Scientist: The target is the S4 RNA-binding domain of tyrosine--tRNA ligase from Cereibacter sphaeroides: LSVAHFLVAAGLVASGKEAKRLVAESGLRFNNEPVGDANAPVTAATVGEELKVSIGRKKHKLVRLS

The starting nanobody, numbered sequentially along its chain, is: QLQLQESGPGLVKPSETLSLTCTVSGGSIDSGGTIWGWIRQPPGKGLEWIGHIGDKGIYTYEPSLENRVTISVDTSKNQFSLKLSSVTAADTAVYYCAREDFFYDEEHRGQGTLVTVSS

Predicted structure:
């Protein structure tokens, strides 16, 4: 999955277009690290046991693959 | 017509695990493109989102619940479940299961079930 497709599949954004806008505006972090490429891959290793996804300064969600 | 029904114990002791099941009828939970989740309303407060099952087996949770939440699915029974561990009186609430629909900004909720955490 790409970053954009991952966010849609996780139910964190409504569309891939919204995901790409968020990345372009530097509003996305994985485990507090900025995400700069909406087309980068997200794998099981990226998520690990639990991934913290931050959207802007105050929206944070925890994500798991199981 | 889609219906969601919560079931599980209405009384849970502090430090134990709250466990609820949502039974879905009139639709399939694995049909794709739908998001199935849990929300709650503590007495005298607004709705609090707990977590949901997204597409492709991706689960998402509210961080303030400190990893106490596990959501699971049993597609053969058309059910999904909530476990909330280490409960305290603060976890007393009406719990709802729901289908979330991002596109129409609506959710279809069950009737809700009160869970009281008390000695």
């Amino acid at each position: 999955l790409s970053v954009a497709h991952f966010l849609v599949a996780a139910g964190l954004v409504a569309s891939g277009k919204e995901a790409k806008r968020l990345v372009a505006e530097s509003g996305l972090r994985f485990n507090n690290e900025p995400v700069g490429d909406a087309n980068a891959p997200v794998t099981a290793a990226t998520v690990g046991e639990e991934l913290k996804v931050s959207i802007g300064r105050k929206k944070h969600k925890l994500v798991r693959l199981s | 017509q889609l219906q969601l029904q919560e079931s599980g114990p209405g009384l849970v002791k502090p430090s134990e695990t709250l466990s609820l099941t949502c039974t879905v009828s009139g639709g399939s939970i694995d049909s794709g493109g739908t998001i199935w989740g849990w929300i709650r309303q503590p007495p005298g407060k607004g709705l609090e989102w707990i977590g949901h099952i997204g597409d492709k087996g991706i689960y998402t949770y509210e961080p303030s619940l400190e990893n106490r939440v596990t959501i699971s699915v049993d597609t053969s029974k058309n059910q999904f479940s909530l476990k909330l561990s280490s409960v305290t009186a603060a976890d007393t609430a009406v719990y709802y299961c729901a289908r979330e629909d991002f596109f129409y900004d609506e959710e279809h909720r069950g009737q809700g079930t009160l869970v009281t955490v008390s000695s």

Colleague: Every structure and binding outcome here is computed rather than measured.

Scientist: Is the Ile35Phe variant, in the binder's CDR1, worth pursuing for binding?

Colleague: Yes, it is predicted to bind better. Ile35 only grazes target Gly11, whereas phenylalanine rests against target Ala9, Ala10 and Gly11. These small residues plausibly leave room for a broad ring. Binder Asp55 loses its hold on target Ala9, while binder Tyr59 and Ile71 gain contacts with target Arg64 and Ser66, respectively. This variant becomes the template, the design that new swaps are made on and compared with.

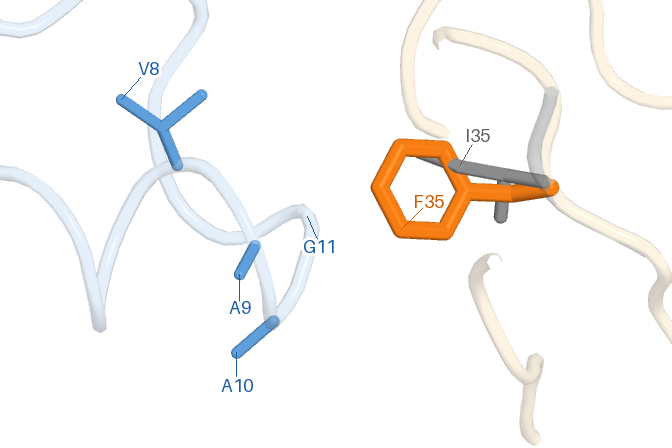
Ile35Phe, with the old side chain in gray, the new one in orange, and target Val8, Ala9, Ala10 and Gly11 in blue. The close-ups each come from a single predicted structure, whose polar contacts are dashed; the text goes by what most predictions agree on, which may be fewer bonds.

Scientist: How does Phe103Val, in CDR3, fare against the target compared with the template?

Colleague: It fares far worse in the prediction. Phe103 only brushes target Ala14, yet with valine the binder has no reliable placement. So slight a contact doesn't explain the loss, though the ring may support the shape of its own loop.

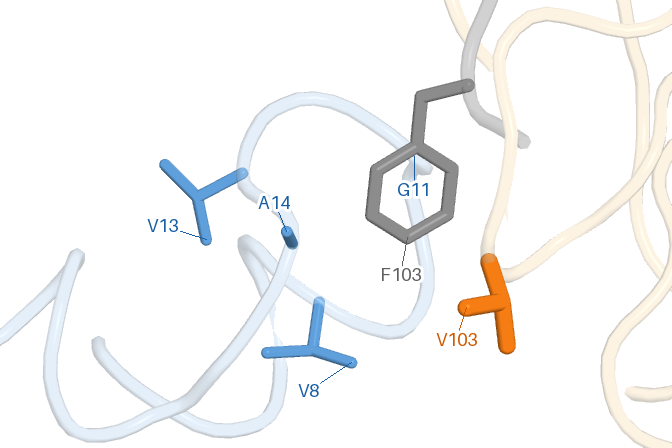
Phe103Val overlaid on the template's pose, with target Val8, Gly11, Val13 and Ala14.

Scientist: Would you label Tyr59Val, in CDR2, a gain, a loss or neutral for binding?

Colleague: Neutral, as modelled, so the template stays. Tyrosine lies against target Arg64, Leu65 and Ser66. Valine gives up that packing but keeps the backbone-to-backbone hydrogen bond with Arg64, which suggests that the main chain matters more here than the ring.

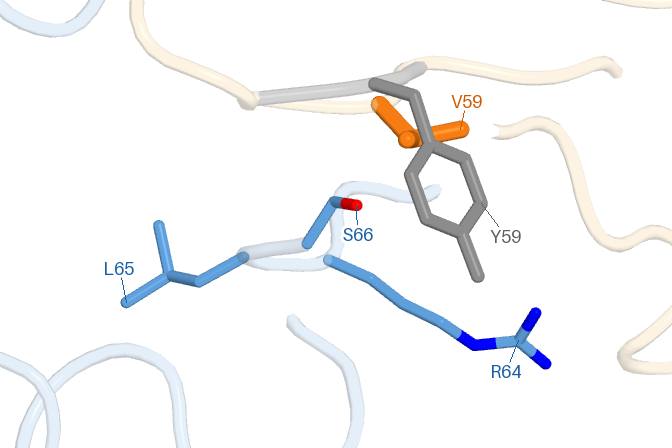
Tyr59Val beside target Arg64, Leu65 and Ser66.

Scientist: Which direction does affinity move with Thr60Val, also in CDR2?

Colleague: Upward, by prediction. Threonine hydrogen-bonds to the backbone of target Ala10 and touches target Leu12 and Lys61. Valine has a methyl in place of the hydroxyl, forfeits that bond and nestles against target Ala10, Lys61 and Val63. This largely nonpolar spot seems to suit a compact hydrophobic group. Meanwhile binder Asp55 regains target Ala9, and binder Phe35 lets go of target Ala9 and Ala10. The template now carries Ile35Phe/Thr60Val.

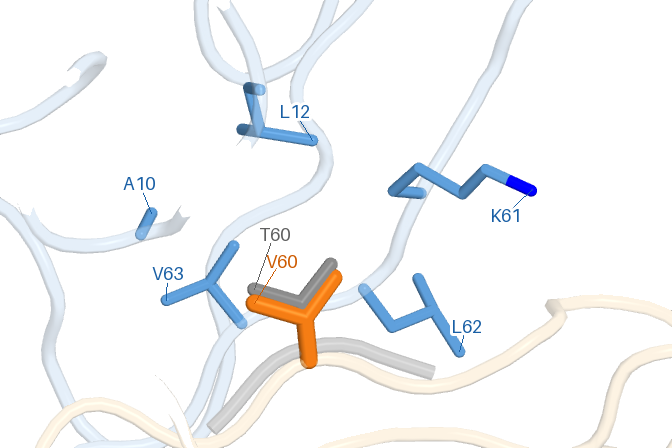
Thr60Val among target Ala10, Leu12, Lys61, Leu62 and Val63.

Scientist: Assuming the CDR2 variant Gly54Thr were built, would it beat the template at binding?

Colleague: Probably not; it is expected to fall far short. Gly54 makes only glancing contact with target Ala9, and threonine leaves no convincing bound arrangement. The loop may need glycine's small size, or backbone angles that a branched residue adopts poorly.

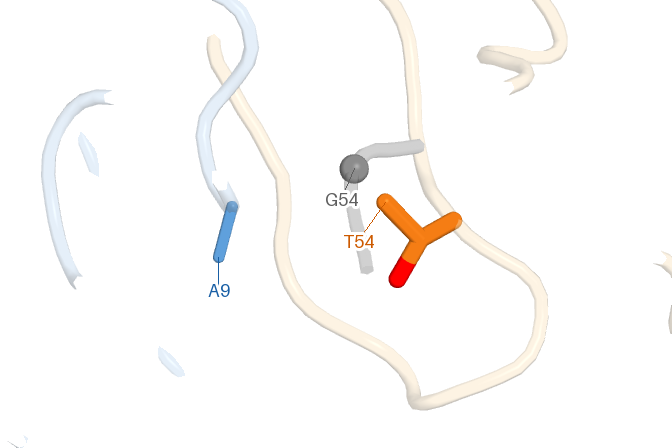
Gly54Thr overlaid on the template's pose, with target Ala9.

Scientist: Does Phe102Ser, in CDR3, reduce the binder's affinity?

Colleague: No, predicted affinity seems steady. Phe102 covers target Gly11, Leu12, Val13 and Ala14, while the small, polar serine makes no lasting contact. That packing looks substantial but is apparently dispensable. With nothing gained, the template keeps phenylalanine.

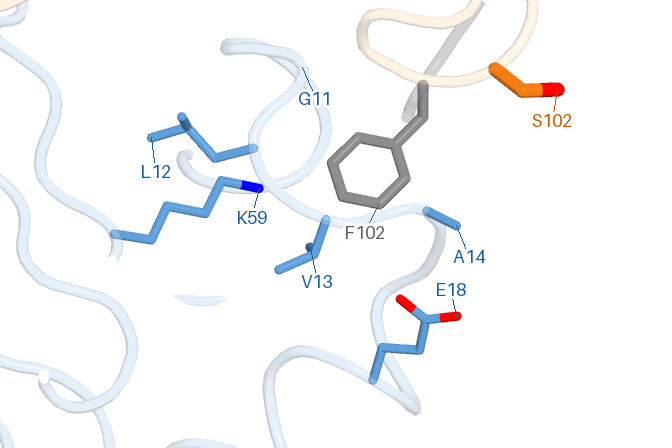
Phe102Ser with target Gly11, Leu12, Val13, Ala14, Glu18 and Lys59.

Scientist: Is Tyr61Gln, in CDR2, worth pursuing for binding?

Colleague: No, it is computed to bind worse. Both residues pair with the backbone of target Leu62. Tyrosine also leans on target Arg64, whereas glutamine hydrogen-bonds to it and touches Leu62. Binder Asn67 loses its own bond to that arginine, and binder Phe102 loses some packing. An aromatic face against arginine may be worth more than an exposed hydrogen bond, which must compete with water.

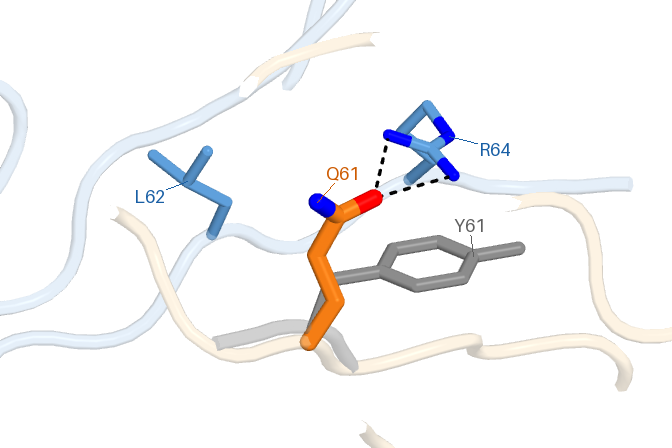
Tyr61Gln beside target Leu62 and Arg64.

Scientist: How does Tyr59Val fare now that the template has Val60 next door?

Colleague: About equally again, by prediction, so it isn't adopted. Valine keeps the backbone bond to target Arg64 and drops tyrosine's contact with target Ser66. Other contacts reshuffle, with binder Gly57 bonding to target Ser66 and binder Phe35 replacing Asp55 against target Ala9.

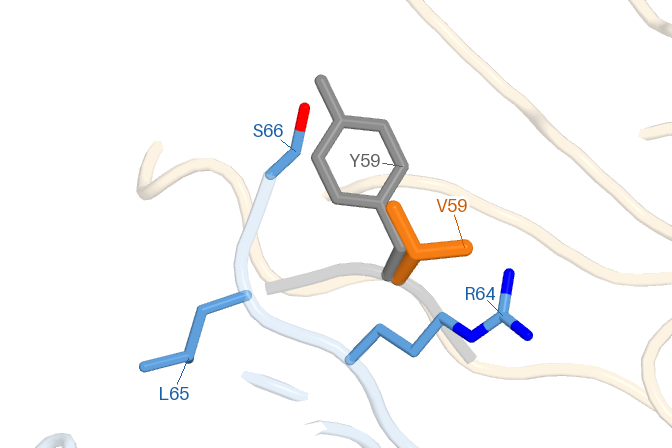
Tyr59Val with target Arg64, Leu65 and Ser66.

Scientist: Is His52Trp, in CDR2, a gain, a loss or neutral?

Colleague: A large predicted loss. Histidine hydrogen-bonds to the backbone of target Ala10 and sits against target Gly11. With tryptophan, no trustworthy complex emerges. The bulkier double ring probably cannot fit while making the same bond.

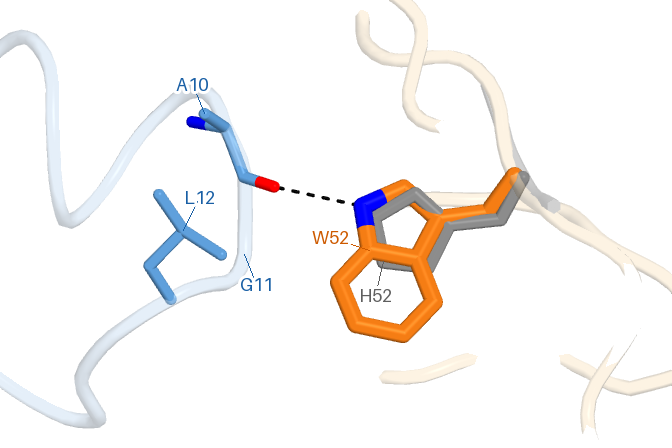
His52Trp overlaid on the template's pose, with target Ala10, Gly11 and Leu12.

Scientist: Which way does affinity move with Val60Pro?

Colleague: Sharply downward, as modelled. Valine's packing against target Ala10, Lys61 and Val63 disappears, and proline finds no stable contact. The binder shifts, pulling its Asp55 off target Ala9 and its Lys56 off target Leu1. Proline lacks an amide hydrogen and constrains the backbone, so it probably distorts the stretch that pairs with the target's strand.

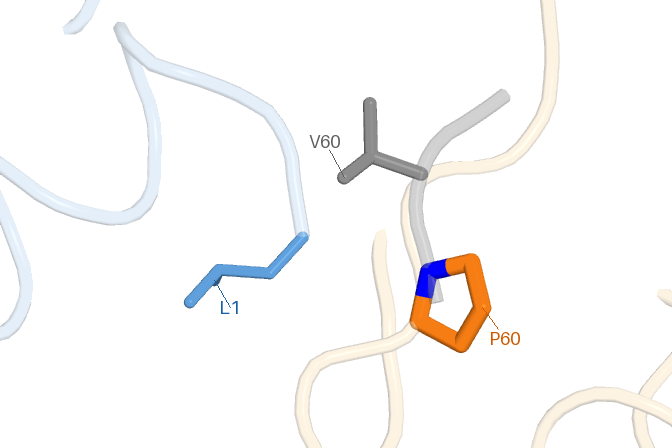
Val60Pro, with the old binder overlaid on the variant's pose and target Leu1 drawn.

Scientist: If Val60Glu were built, would it bind better than the template?

Colleague: Probably not; the prediction puts it far behind. Where valine fits against target Ala10, Lys61 and Val63, glutamate yields no dependable pose. The lysine might look like a salt-bridge partner, but burying a charge among nonpolar groups likely costs more than such pairing could repay.

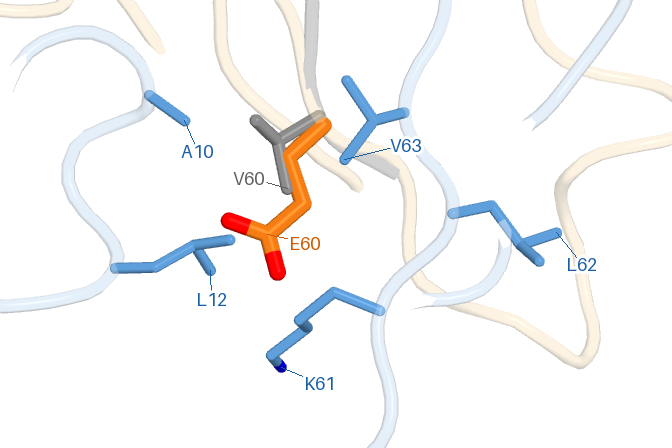
Val60Glu overlaid on the template's pose, with target Ala10, Leu12, Lys61, Leu62 and Val63.

Scientist: Does Tyr61Leu reduce affinity for the target?

Colleague: Yes, predicted affinity drops steeply. Like tyrosine, leucine bonds to the backbone of target Leu62 and touches target Arg64, and binder Gly57 even gains hydrogen bonding to target Ser66. The contacts don't explain the drop. Taken with glutamine, it suggests that something particular to tyrosine matters, perhaps its flat ring.

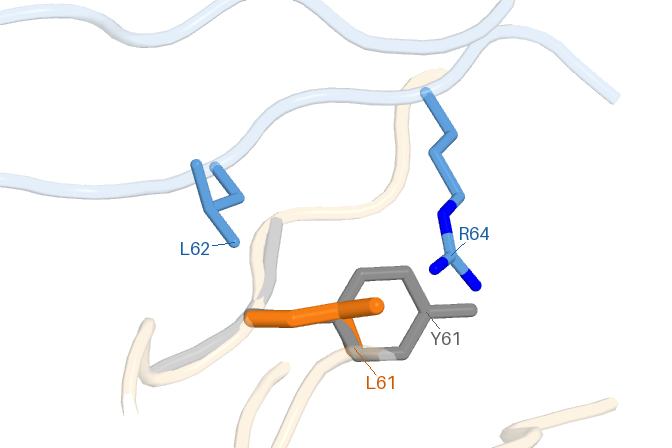
Tyr61Leu beside target Leu62 and Arg64.

Scientist: Is the CDR2 swap Gly57Thr worth pursuing?

Colleague: Not for binding, which is predicted to be about unchanged. Either residue merely skims target Arg64, Leu65 and Ser66, though binder Lys56 loses touch with target Leu1. Unlike binder Gly54, this position appears to have room for a side chain. The template keeps glycine.

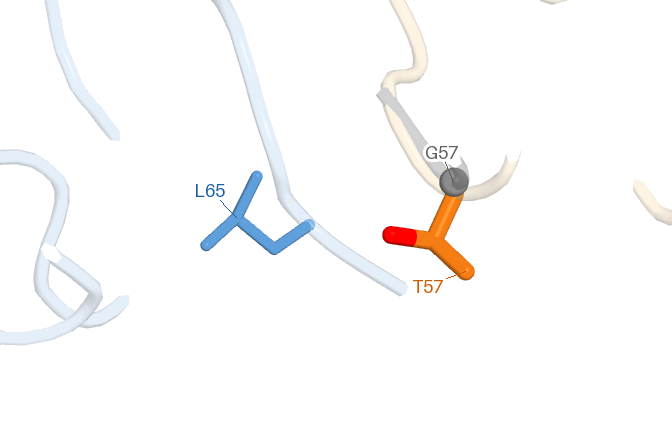
Gly57Thr near target Leu65.

Scientist: How does Ile58Leu in CDR2 compare with the template?

Colleague: It comes out about level in the prediction and isn't carried forward. Isoleucine sits on the hydrophobic helix patch of target Phe6, Ala9 and Ala10. Leucine covers the same patch and also reaches target Val63, so either aliphatic shape seems to serve.

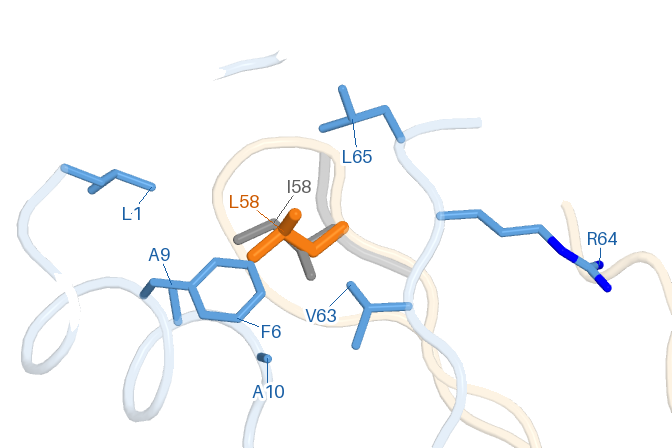
Ile58Leu among target Leu1, Phe6, Ala9, Ala10, Val63, Arg64 and Leu65.

Scientist: How would you label Phe102Val: gain, loss or neutral?

Colleague: Neutral, as computed, leaving the template as it is. Valine still touches target Gly11 and Ala14 but misses Leu12 and Val13, and binder Asn67 loses its bond to target Arg64. As with serine, shrinking this side chain seems to cost little.

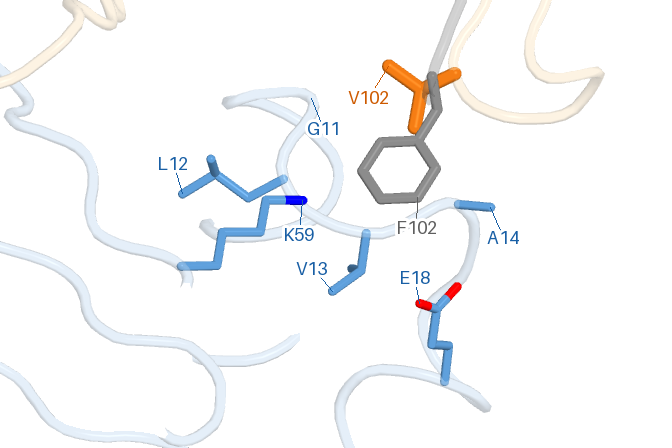
Phe102Val with target Gly11, Leu12, Val13, Ala14, Glu18 and Lys59.

Scientist: Where does affinity go with Asp55Tyr, in CDR2?

Colleague: Nowhere much; it is predicted to stay put, and the template keeps aspartate. Both residues touch target Ala9 and bond to it backbone to backbone, which may be why such different side chains are interchangeable. Binder Phe102 slips off target Gly11 and Leu12 without evident penalty.

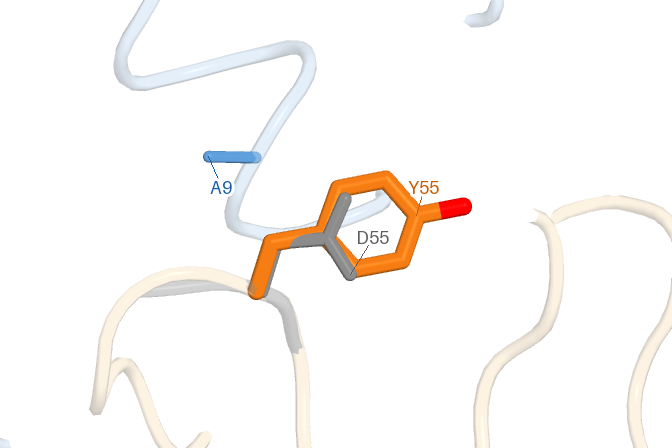
Asp55Tyr beside target Ala9.

Scientist: Assuming Tyr61Asp were built, would it outdo the template at binding?

Colleague: Probably not; it is expected to be far weaker. Tyrosine pairs with target Leu62 and lies along target Arg64, but the aspartate variant has no credible docked position. A short carboxylate apparently cannot stand in for the ring, even beside a positive charge.

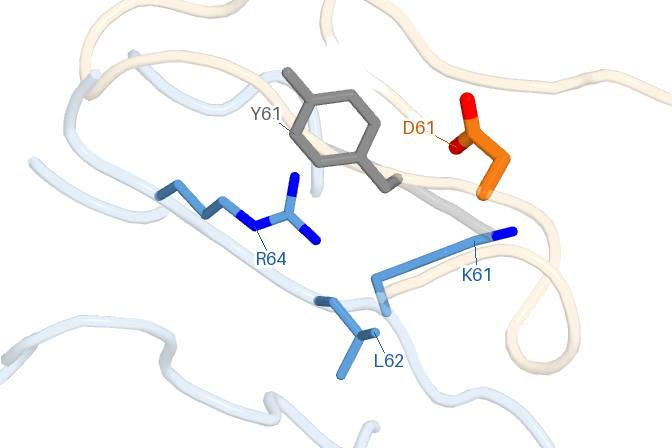
Tyr61Asp overlaid on the template's pose, with target Lys61, Leu62 and Arg64.

Scientist: Does Phe35Gly lower the binder's affinity?

Colleague: Yes, modelled affinity falls a long way. Phe35 rests on target Gly11, while glycine holds no persistent contact, and binder Phe102 comes away from target Leu12 and Val13. With phenylalanine ahead of both isoleucine and glycine, bulk seems useful here, perhaps partly to brace neighboring loops.

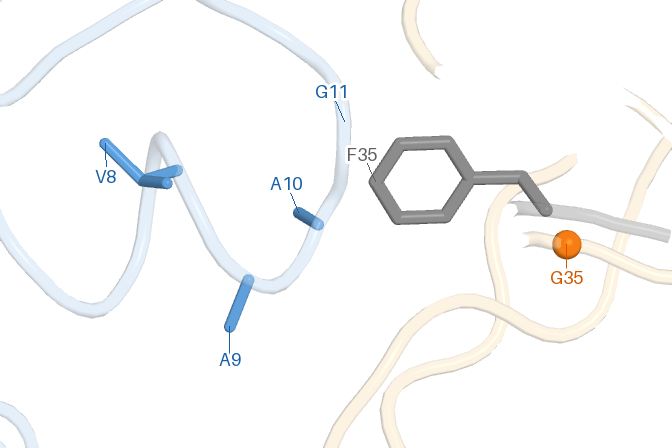
Phe35Gly with target Val8, Ala9, Ala10 and Gly11.

Scientist: Which design comes out best overall?

Colleague: The Ile35Phe/Thr60Val template, which has a confidently modelled interface and is predicted to bind far better than the starting nanobody. Its sequence is: QLQLQESGPGLVKPSETLSLTCTVSGGSIDSGGTFWGWIRQPPGKGLEWIGHIGDKGIYVYEPSLENRVTISVDTSKNQFSLKLSSVTAADTAVYYCAREDFFYDEEHRGQGTLVTVSS

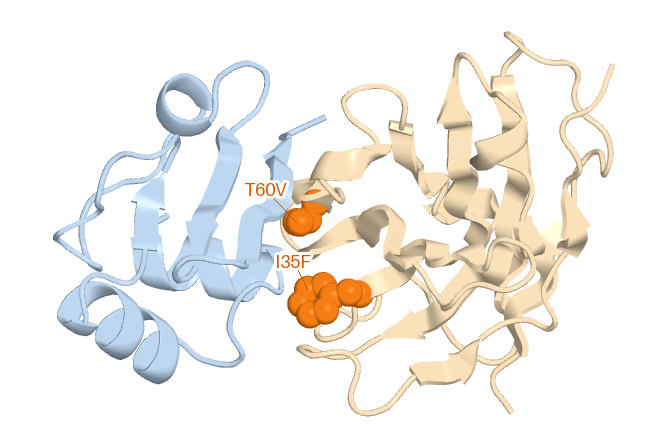
The whole final complex, with the target in pale blue, the binder in pale orange and the Ile35Phe/Thr60Val side chains as orange spheres.

Scientist: So what does this target want from a binder?

Colleague: The predictions favor a CDR2 that runs along the target's strand, with binder Tyr59 and Tyr61 bonding through their backbones to target Arg64 and Leu62. Between them, binder position 60 does best with compact, nonpolar valine, and position 58 takes isoleucine or leucine against the target's helix. Tyrosine beats every replacement tried at binder position 61. Around target Ala10 and Gly11, the favored binder residues are a hydrogen-bonding histidine at 52 and a bulky aromatic at 35. Binder framework residues Trp49, Glu62 and Pro63 surround target Lys61, the glutamate forming a salt bridge, though no variant tests them.

Binder positions 55, 57, 59 and 102 tolerate the swaps tried, with no predicted gain. The predictions argue against proline or glutamate at 60, tryptophan at 52, threonine at 54, and removing the rings at 35, 61 or 103. They favor keeping binder Gly54 and Phe103 even though both scarcely reach the target.